# Designing a nanobody against holo-ACP synthase

The target is holo-ACP synthase from an unclassified Spiroplasma, possibly a single domain of it.

Target sequence: MNITNSKKMAVGVDIVENKRVKLRDRFIKRILSNNELNIFLMLLTKKRKIEFLAGRWACKEAIYKVVSKNFEFANIDIGYDENGTPIVQTKGLEAISVSISHEKKYTIAIAIL

Starting nanobody, numbered sequentially like the target: EVQLQASGGGFVQPGGSLRLSCAASGATFSYETFGWFRQAPGKEREFVSAIDSGDEETHYYADSVKGRFTISRDNSKNTVYLQMNSLRAEDTATYYCAWLRYFSSPNPILYWGQGTQVTVSS

Predicted structure:
């Protein structure tokens, strides 16, 4: 059955090698929103900091691939729903669905609109 | 639902001490980090201190408070404390407690408490 009003989904995917993640203030502030920076500051180990930053970096690269507008990554705010699933909280982008997965060396994210 | 209640603020002279408390209620807490932030009028909220809930407690202090502030916790009461000694005028701020919860995967969620005012003036 063809649904004539079916929306074609846009999909973005991105992979980040964790060793590319820089723990320098300029890089961190380029990627993270203010809310995400508060989370980052509460992560007490280098491993947790790298995983979080890699996740947000990959996720925002994936989002960039599904939207037709330029944006700064620091203006995208990614939070969590009641089940702990990442969600886009930025006004006007709430319809984007995201998922983030971590391995030892790599972090991957997907965005669907 | 998680609720965080910060208390213990007040007025104090420079060199004085205060002890802040933050009681957490809601779901069972495991593998979480508690912390304190502060925000002075016209400034961005800044990190003060955090303490891990793990078997080997880890704690961290911002450089501006090292040696003067001590974070601690009482797991039986789900309460975190901030002992603030040798207070200075620049410590004047609204102090917020925060709770960072980890789910079964690395999806940290940050919860905020209501603030408590600390005023240090001569």
């Amino acid at each position: 059955m063809n649904i004539t009003n079916s929306k074609k989904m846009a999909v973005g995917v991105d992979i980040v090698e964790n060793k590319r993640v820089k723990l320098r203030d300029r890089f961190i502030k380029r990627i993270l929103s203010n809310n995400e920076l508060n989370i980052f500051l509460m992560l007490l180990t280098k491993k947790r900091k790298i995983e979080f930053l890699a996740g947000r970096w990959a996720c925002k690269e994936a989002i960039y691939k599904v939207v037709s507008k330029n944006f700064e990554f620091a203006n995208i705010d990614i939070g969590y729903d009641e089940n702990g699933t990442p969600i886009v909280q930025t006004k006007g982008l709430e319809a984007i669905s995201v998922s983030i997965s971590h391995e030892k060396k790599y972090t991957i994210a997907i965005a669907i609109l | 639902e998680v609720q965080l209640q910060a208390s213990g603020g007040g007025f104090v002279q420079p060199g004085g001490s205060l002890r802040l408390s933050c009681a957490a209620s809601g779901a069972t807490f495991s593998y979480e980090t508690f912390g304190w932030f502060r925000q002075a009028p016209g400034k961005e909220r800044e990190f003060v201190s955090a303490i891990d809930s793990g078997d080997e407690e880890t704690h961290y202090y911002a450089d501006s408070v090292k040696g003067r502030f001590t974070i601690s916790r009482d797991n039986s009461k789900n309460t975190v404390y901030l002992q603030m000694n040798s207070l200075r005028a620049e410590d004047t701020a609204t102090y917020y407690c925060a709770w960072l919860r980890y789910f079964s995967s690395p999806n940290p969620i940050l919860y905020w408490g209501q603030g408590t005012q600390v005023t240090v003036s001569s």

All structures and binding changes here are computed predictions, not measurements.

## Around target Met42 and Leu43

How does Leu110Gly, in the binder's CDR3, alter recognition of the target?

Result: Predicted recognition worsens greatly, so the starting design remains the parent, the best design so far. Leu110 rests against Asn38, Ile39 and Met42 on a target helix. With glycine, no reliable bound arrangement emerges, suggesting that this largely hydrophobic patch needs a side chain to cover it.

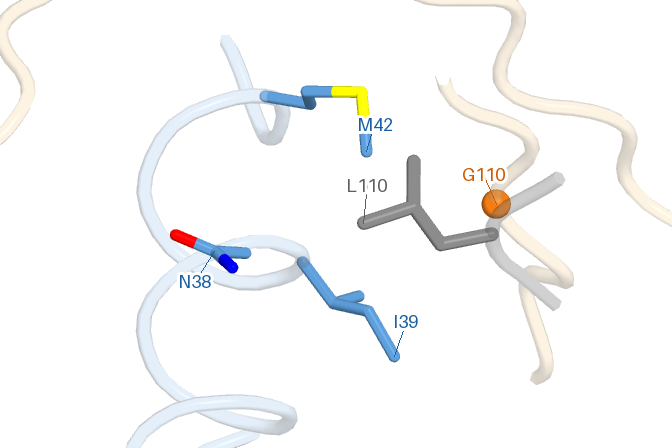
Leu110Gly beside target Asn38, Ile39 and Met42, with the old side chain gray, the new one orange and target residues blue. These views use one predicted model apiece and draw its polar contacts as dashes; only those that persist from model to model count as bonds in the text.

Does the CDR1 variant Thr33Met hold onto the target as well as the parent?

Result: No, it is predicted to hold less well. Thr33 touches target Met42 and Leu44, whereas the variant cannot be placed with confidence. Methionine suits such nonpolar neighbours chemically, but may be too long for the space.

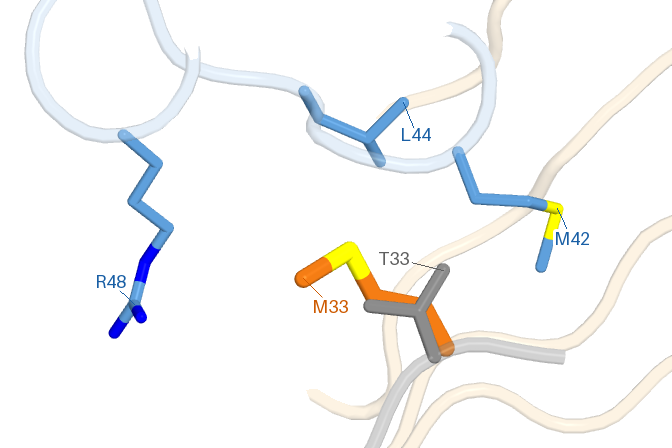
Thr33Met with target Met42, Leu44 and Arg48.

How does Tyr102Gln, in CDR3, change affinity?

Result: It probably leaves predicted affinity unchanged, and the parent stays. The tyrosine lies against target Leu43 and Arg48, which glutamine only grazes. The ring's contacts therefore seem to contribute little.

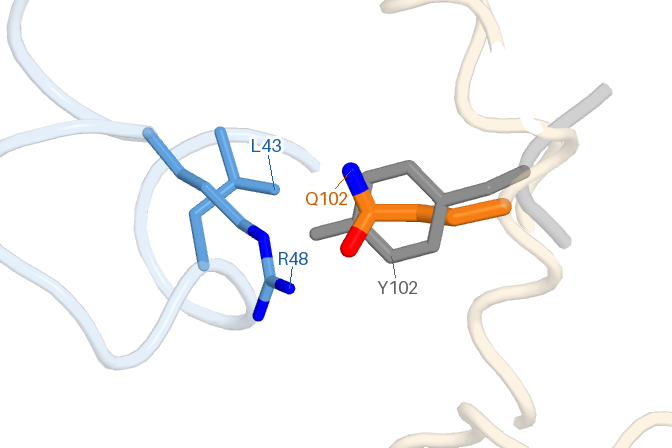
Tyr102Gln with target Leu43 and Arg48.

## CDR3 and its neighbours

Is the CDR3 variant Ser105Gly worse at binding than the parent?

Result: No, it is predicted to be better and becomes the parent. Neither residue keeps a steady contact with the target, so contacts do not explain the gain. Glycine may let the loop bend more comfortably.

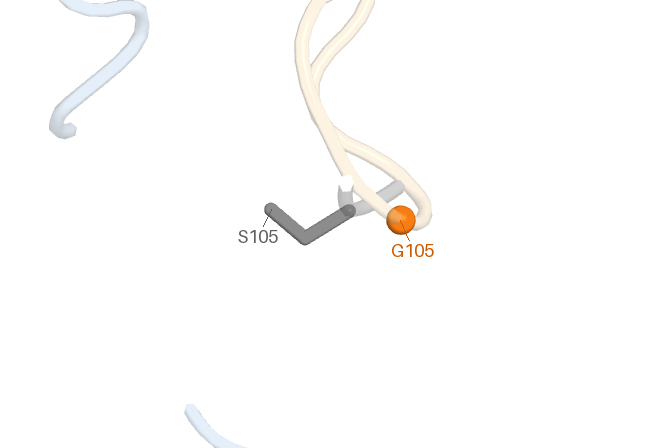
Ser105Gly, with no target residue close enough to be drawn.

Does Pro108Tyr, also in CDR3, gain or lose affinity?

Result: It gains predicted affinity and is carried forward. Proline touches target Ile39, Leu43, Phe52 and Tyr80, and tyrosine keeps all but Tyr80. Binder Phe103 gains target Asn83, while Tyr102 leaves Leu43 and Ile109 leaves Tyr80. The aromatic ring may fill this hydrophobic site more completely.

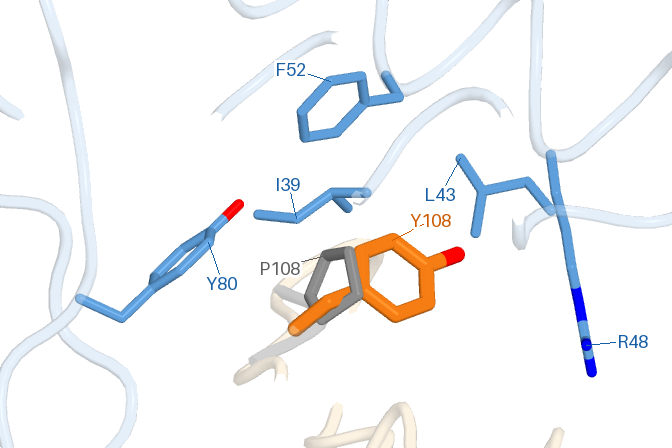
Pro108Tyr with target Ile39, Leu43, Arg48, Phe52 and Tyr80.

Does Asp52Glu, in CDR2, leave binding intact?

Result: Yes, predicted binding is essentially untouched, and the parent stays. Either acid forms a salt bridge with target Arg48, whose flexible side chain can presumably accommodate both lengths. A new contact between binder Ala50 and target Leu44 brings no evident benefit.

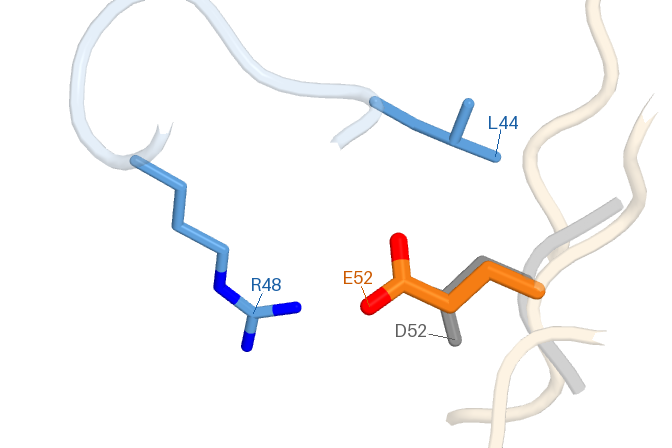
Asp52Glu with target Leu44 and Arg48.

How does Leu100Phe, in CDR3, alter recognition?

Result: Modelled recognition worsens sharply, and the mutation is dropped. Leu100 nestles against target Ile39, Met42 and Leu43, but with phenylalanine the binding mode becomes uncertain. Both residues are hydrophobic, so the likely trouble is a rigid ring in a space that fits leucine.

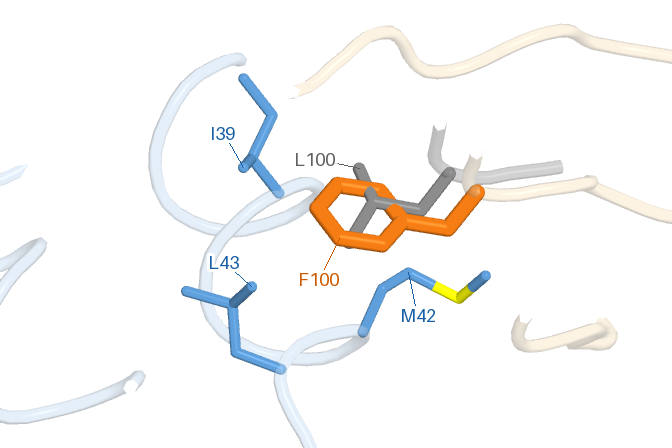
Leu100Phe with target Ile39, Met42 and Leu43.

Does the CDR3 variant Pro106Ser hold on as well as the parent?

Result: Yes, and even better by prediction, making it the new parent. Proline touches target Glu51 and His102, and its backbone hydrogen-bonds to Tyr80. Serine instead touches Ile100 and His102 on a target strand, bonding to His102 through both backbone and side chain. Proline has neither a hydroxyl nor a backbone NH, so these polar groups plausibly explain the gain. Nearby, binder Asn107 shifts from target Tyr80 to Gly84, and Ile109 regains Tyr80.

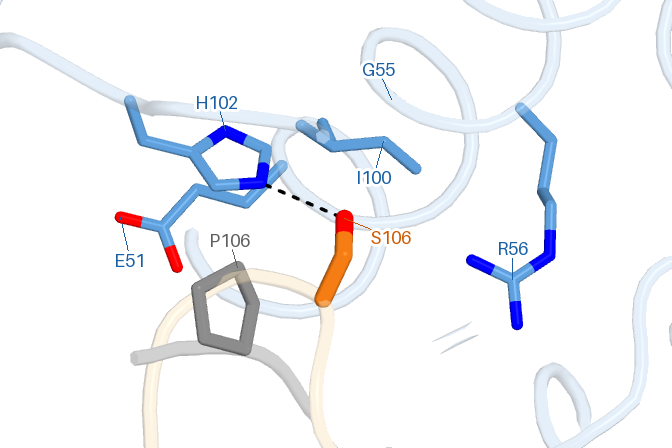
Pro106Ser with target Glu51, Gly55, Arg56, Ile100 and His102.

How does Phe34Leu, in CDR1, change affinity?

Result: Predicted affinity is probably unchanged, and phenylalanine stays. Both side chains merely brush target Met42, so there is little interface to gain or lose.

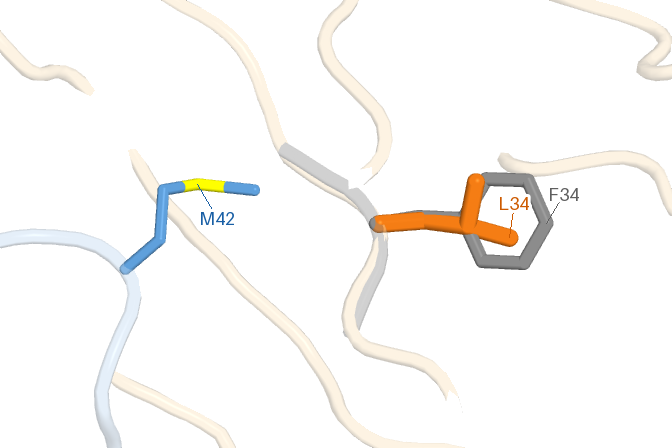
Phe34Leu with target Met42.

## CDR3 along target Tyr80 to Gly84 and His102

Is Ile109Lys worse at binding than the parent?

Result: No, it is predicted to be equivalent, and the parent stays. Isoleucine lies against target Tyr80, Glu82 and Gly84, while lysine forms a salt bridge with Glu82. Binder Ser106 and Asn107 also rearrange their contacts. The charge pair may simply offset the lost packing.

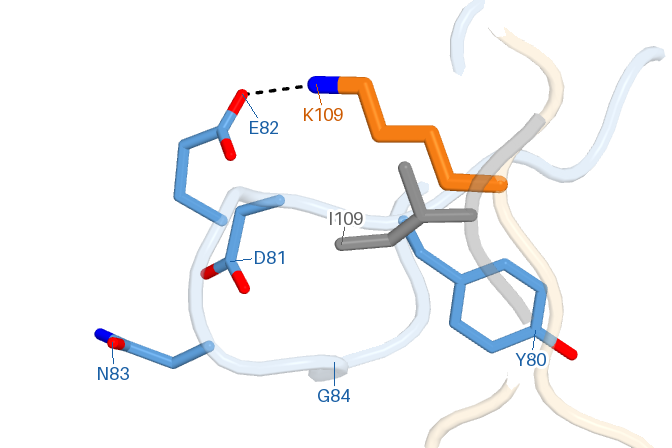
Ile109Lys with target Tyr80, Asp81, Glu82, Asn83 and Gly84.

Does Asn107Ala gain or lose affinity?

Result: It loses predicted affinity and is set aside. Alanine keeps asparagine's contact with target Gly84 and adds Tyr80, but its neighbours suffer. Binder Ser106 leaves target Ile100, Ile109 leaves Gly84, and the Leu110 backbone loses its hydrogen bond to Tyr80. In this parent, asparagine may help position the loop.

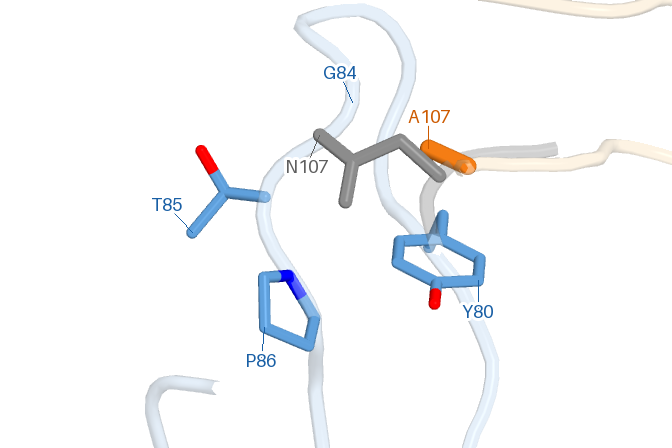
Asn107Ala with target Tyr80, Gly84, Thr85 and Pro86.

Does Ser106Ile/Ile109Met leave binding intact?

Result: No, it impairs predicted binding and is not kept. Ile106 still touches target His102 but loses the hydrogen bonds to it and the Ile100 contact. Met109 keeps Tyr80 but not Glu82 or Gly84, and binder Leu110 again loses its bond to Tyr80. Losing the hydroxyl is a plausible cause, though neither mutation is tested alone.

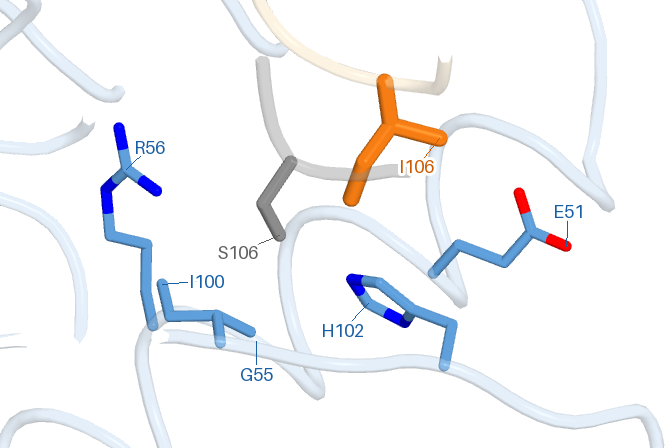
Ser106Ile with target Glu51, Gly55, Arg56, Ile100 and His102.

How does Ala98His/Tyr108Leu alter recognition?

Result: Predicted recognition is far worse, and the parent stays. His98 presses on target Met42, which alanine only skims. Leu108 keeps Ile39 and a backbone hydrogen bond with Gly84, but trades Leu43 and Phe52 for Tyr80. Binder Leu100 leaves Ile39 and Phe103 leaves Asn83 and Gly84, while Tyr102 and Gly105 gain hydrogen bonds to target Glu51. Crowding at 98, poorer filling at 108, or both could be responsible.

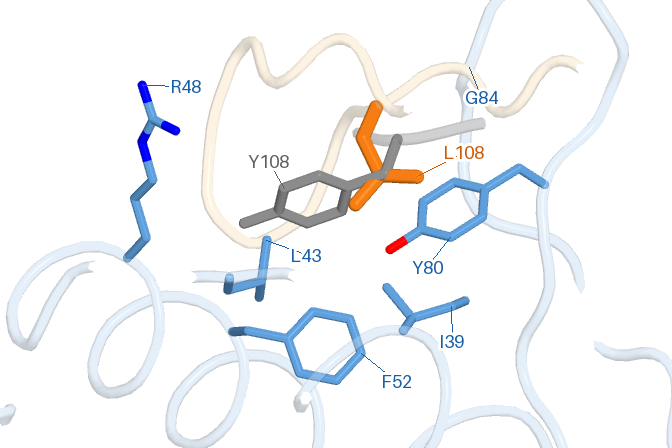
Tyr108Leu with target Ile39, Leu43, Arg48, Phe52, Tyr80 and Gly84.

Does Ser106Gly hold on as well as the parent?

Result: No, it is expected to hold less well and is dropped. Glycine gives up serine's contacts with target Ile100 and His102 and only grazes Glu51 and Tyr80. Binder Asn107 gains a hydrogen bond to the Gly84 backbone, but Ile109 and Leu110 lose interactions with Tyr80. Since serine outperforms both glycine and proline, its hydroxyl seems to matter more than smallness.

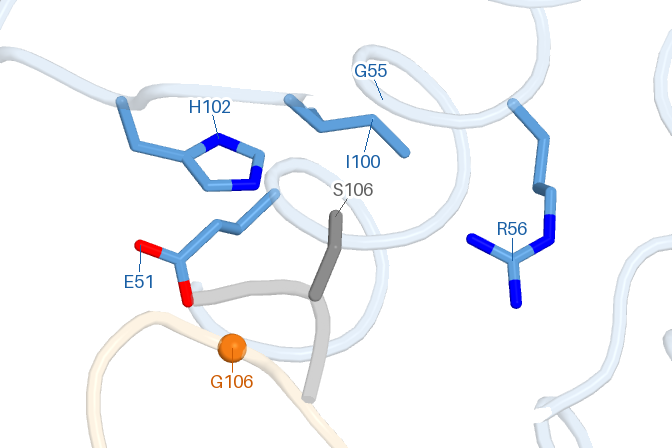
Ser106Gly with target Glu51, Gly55, Arg56, Ile100 and His102.

How does Phe103Leu change affinity?

Result: It probably leaves computed affinity unchanged, and the parent stays. Phenylalanine touches target Asn83 and Gly84, leucine only Gly84, and small contacts shift elsewhere. An aromatic ring appears optional here.

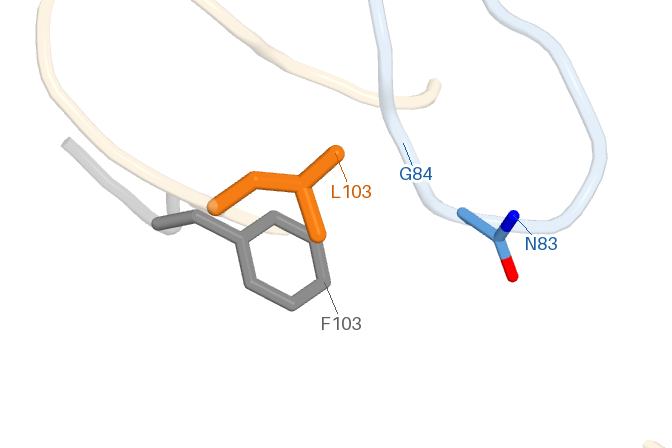
Phe103Leu with target Asn83 and Gly84.

Is Asn107Ala/Ile109Lys worse at binding than the parent?

Result: No, it is predicted to be better, and both mutations are carried forward. Position 107 moves from target Gly84 to Tyr80. Lys109 gives up isoleucine's packing on Tyr80 and Gly84, hydrogen-bonds to the Tyr80 backbone and still touches Glu82. Binder Arg101 now forms a salt bridge with Glu82 and bonds to its backbone, although Leu100 leaves Leu43 and Ser106 leaves Ile100.

Separately, Asn107Ala lowers predicted affinity and Ile109Lys is neutral, so the gain belongs to the pair. The smaller alanine may let the loop settle where both positive side chains reach the target.

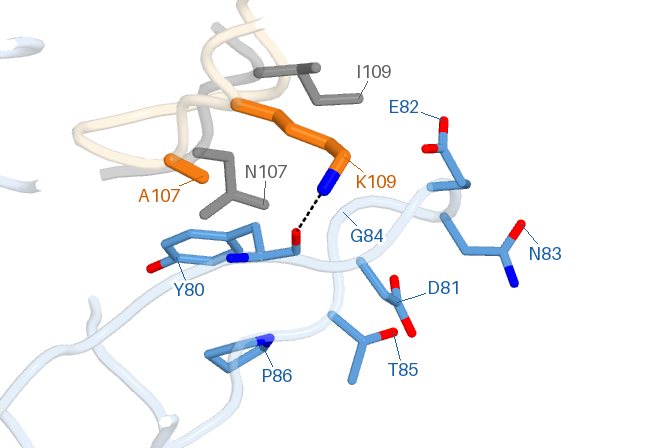
Asn107Ala/Ile109Lys with target Tyr80, Asp81, Glu82, Asn83, Gly84, Thr85 and Pro86.

Does Phe103Tyr gain or lose affinity?

Result: Neither; predicted affinity is conserved, and the parent stays. Tyrosine keeps the ring's contacts with target Glu82, Asn83 and Gly84 and adds hydrogen bonds to the backbone of Asp81 and Glu82. Binder Arg101 loses its own bond to the Glu82 backbone, so the changes may cancel.

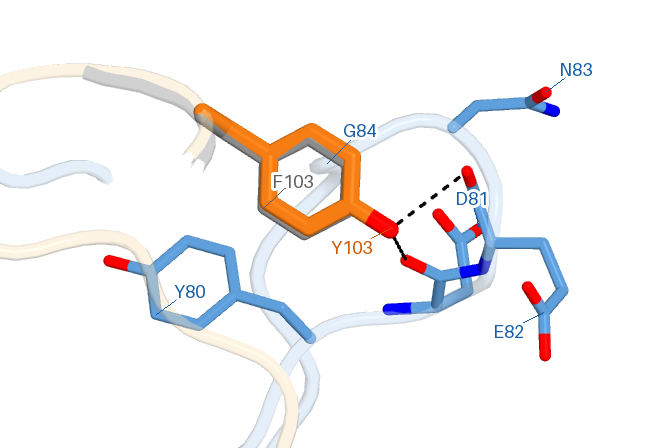
Phe103Tyr with target Tyr80, Asp81, Glu82, Asn83 and Gly84.

## The whole interface

The best design carries Ser105Gly/Pro106Ser/Asn107Ala/Pro108Tyr/Ile109Lys. It is predicted to bind far better than the starting nanobody, and its interface is modelled with confidence.

Final sequence: EVQLQASGGGFVQPGGSLRLSCAASGATFSYETFGWFRQAPGKEREFVSAIDSGDEETHYYADSVKGRFTISRDNSKNTVYLQMNSLRAEDTATYYCAWLRYFSGSAYKLYWGQGTQVTVSS

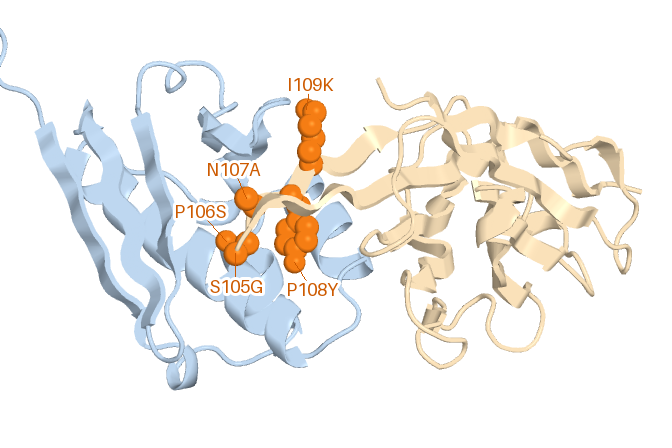
The final complex, with the target pale blue, the binder pale orange and side chains that differ from the start as orange spheres.

The predictions favor a closely fitted hydrophobic cover over target Ile39, Met42, Leu43 and Phe52. That means leucine at binder 100 and 110, tyrosine at 108 and the compact threonine at 33. Framework residues Phe37, Phe47 and Trp112, never varied here, extend the cover around target Asn38, Leu41 and Met42.

Beside this core they favor polar groups. Binder Ser106 hydrogen-bonds to target His102 and, in the final design, Arg56, with glycine preferred just before it. Lys109 and Arg101 meet the target's Tyr80 backbone and acidic Glu82, with the lysine helping only alongside Ala107. Binder positions 34, 52, 102 and 103 tolerate the substitutions tried.

The predictions argue against stripping the side chain from 110, enlarging 33 or 100, removing the hydroxyl at 106, combining His98 with Leu108, and introducing Ala107 without Lys109.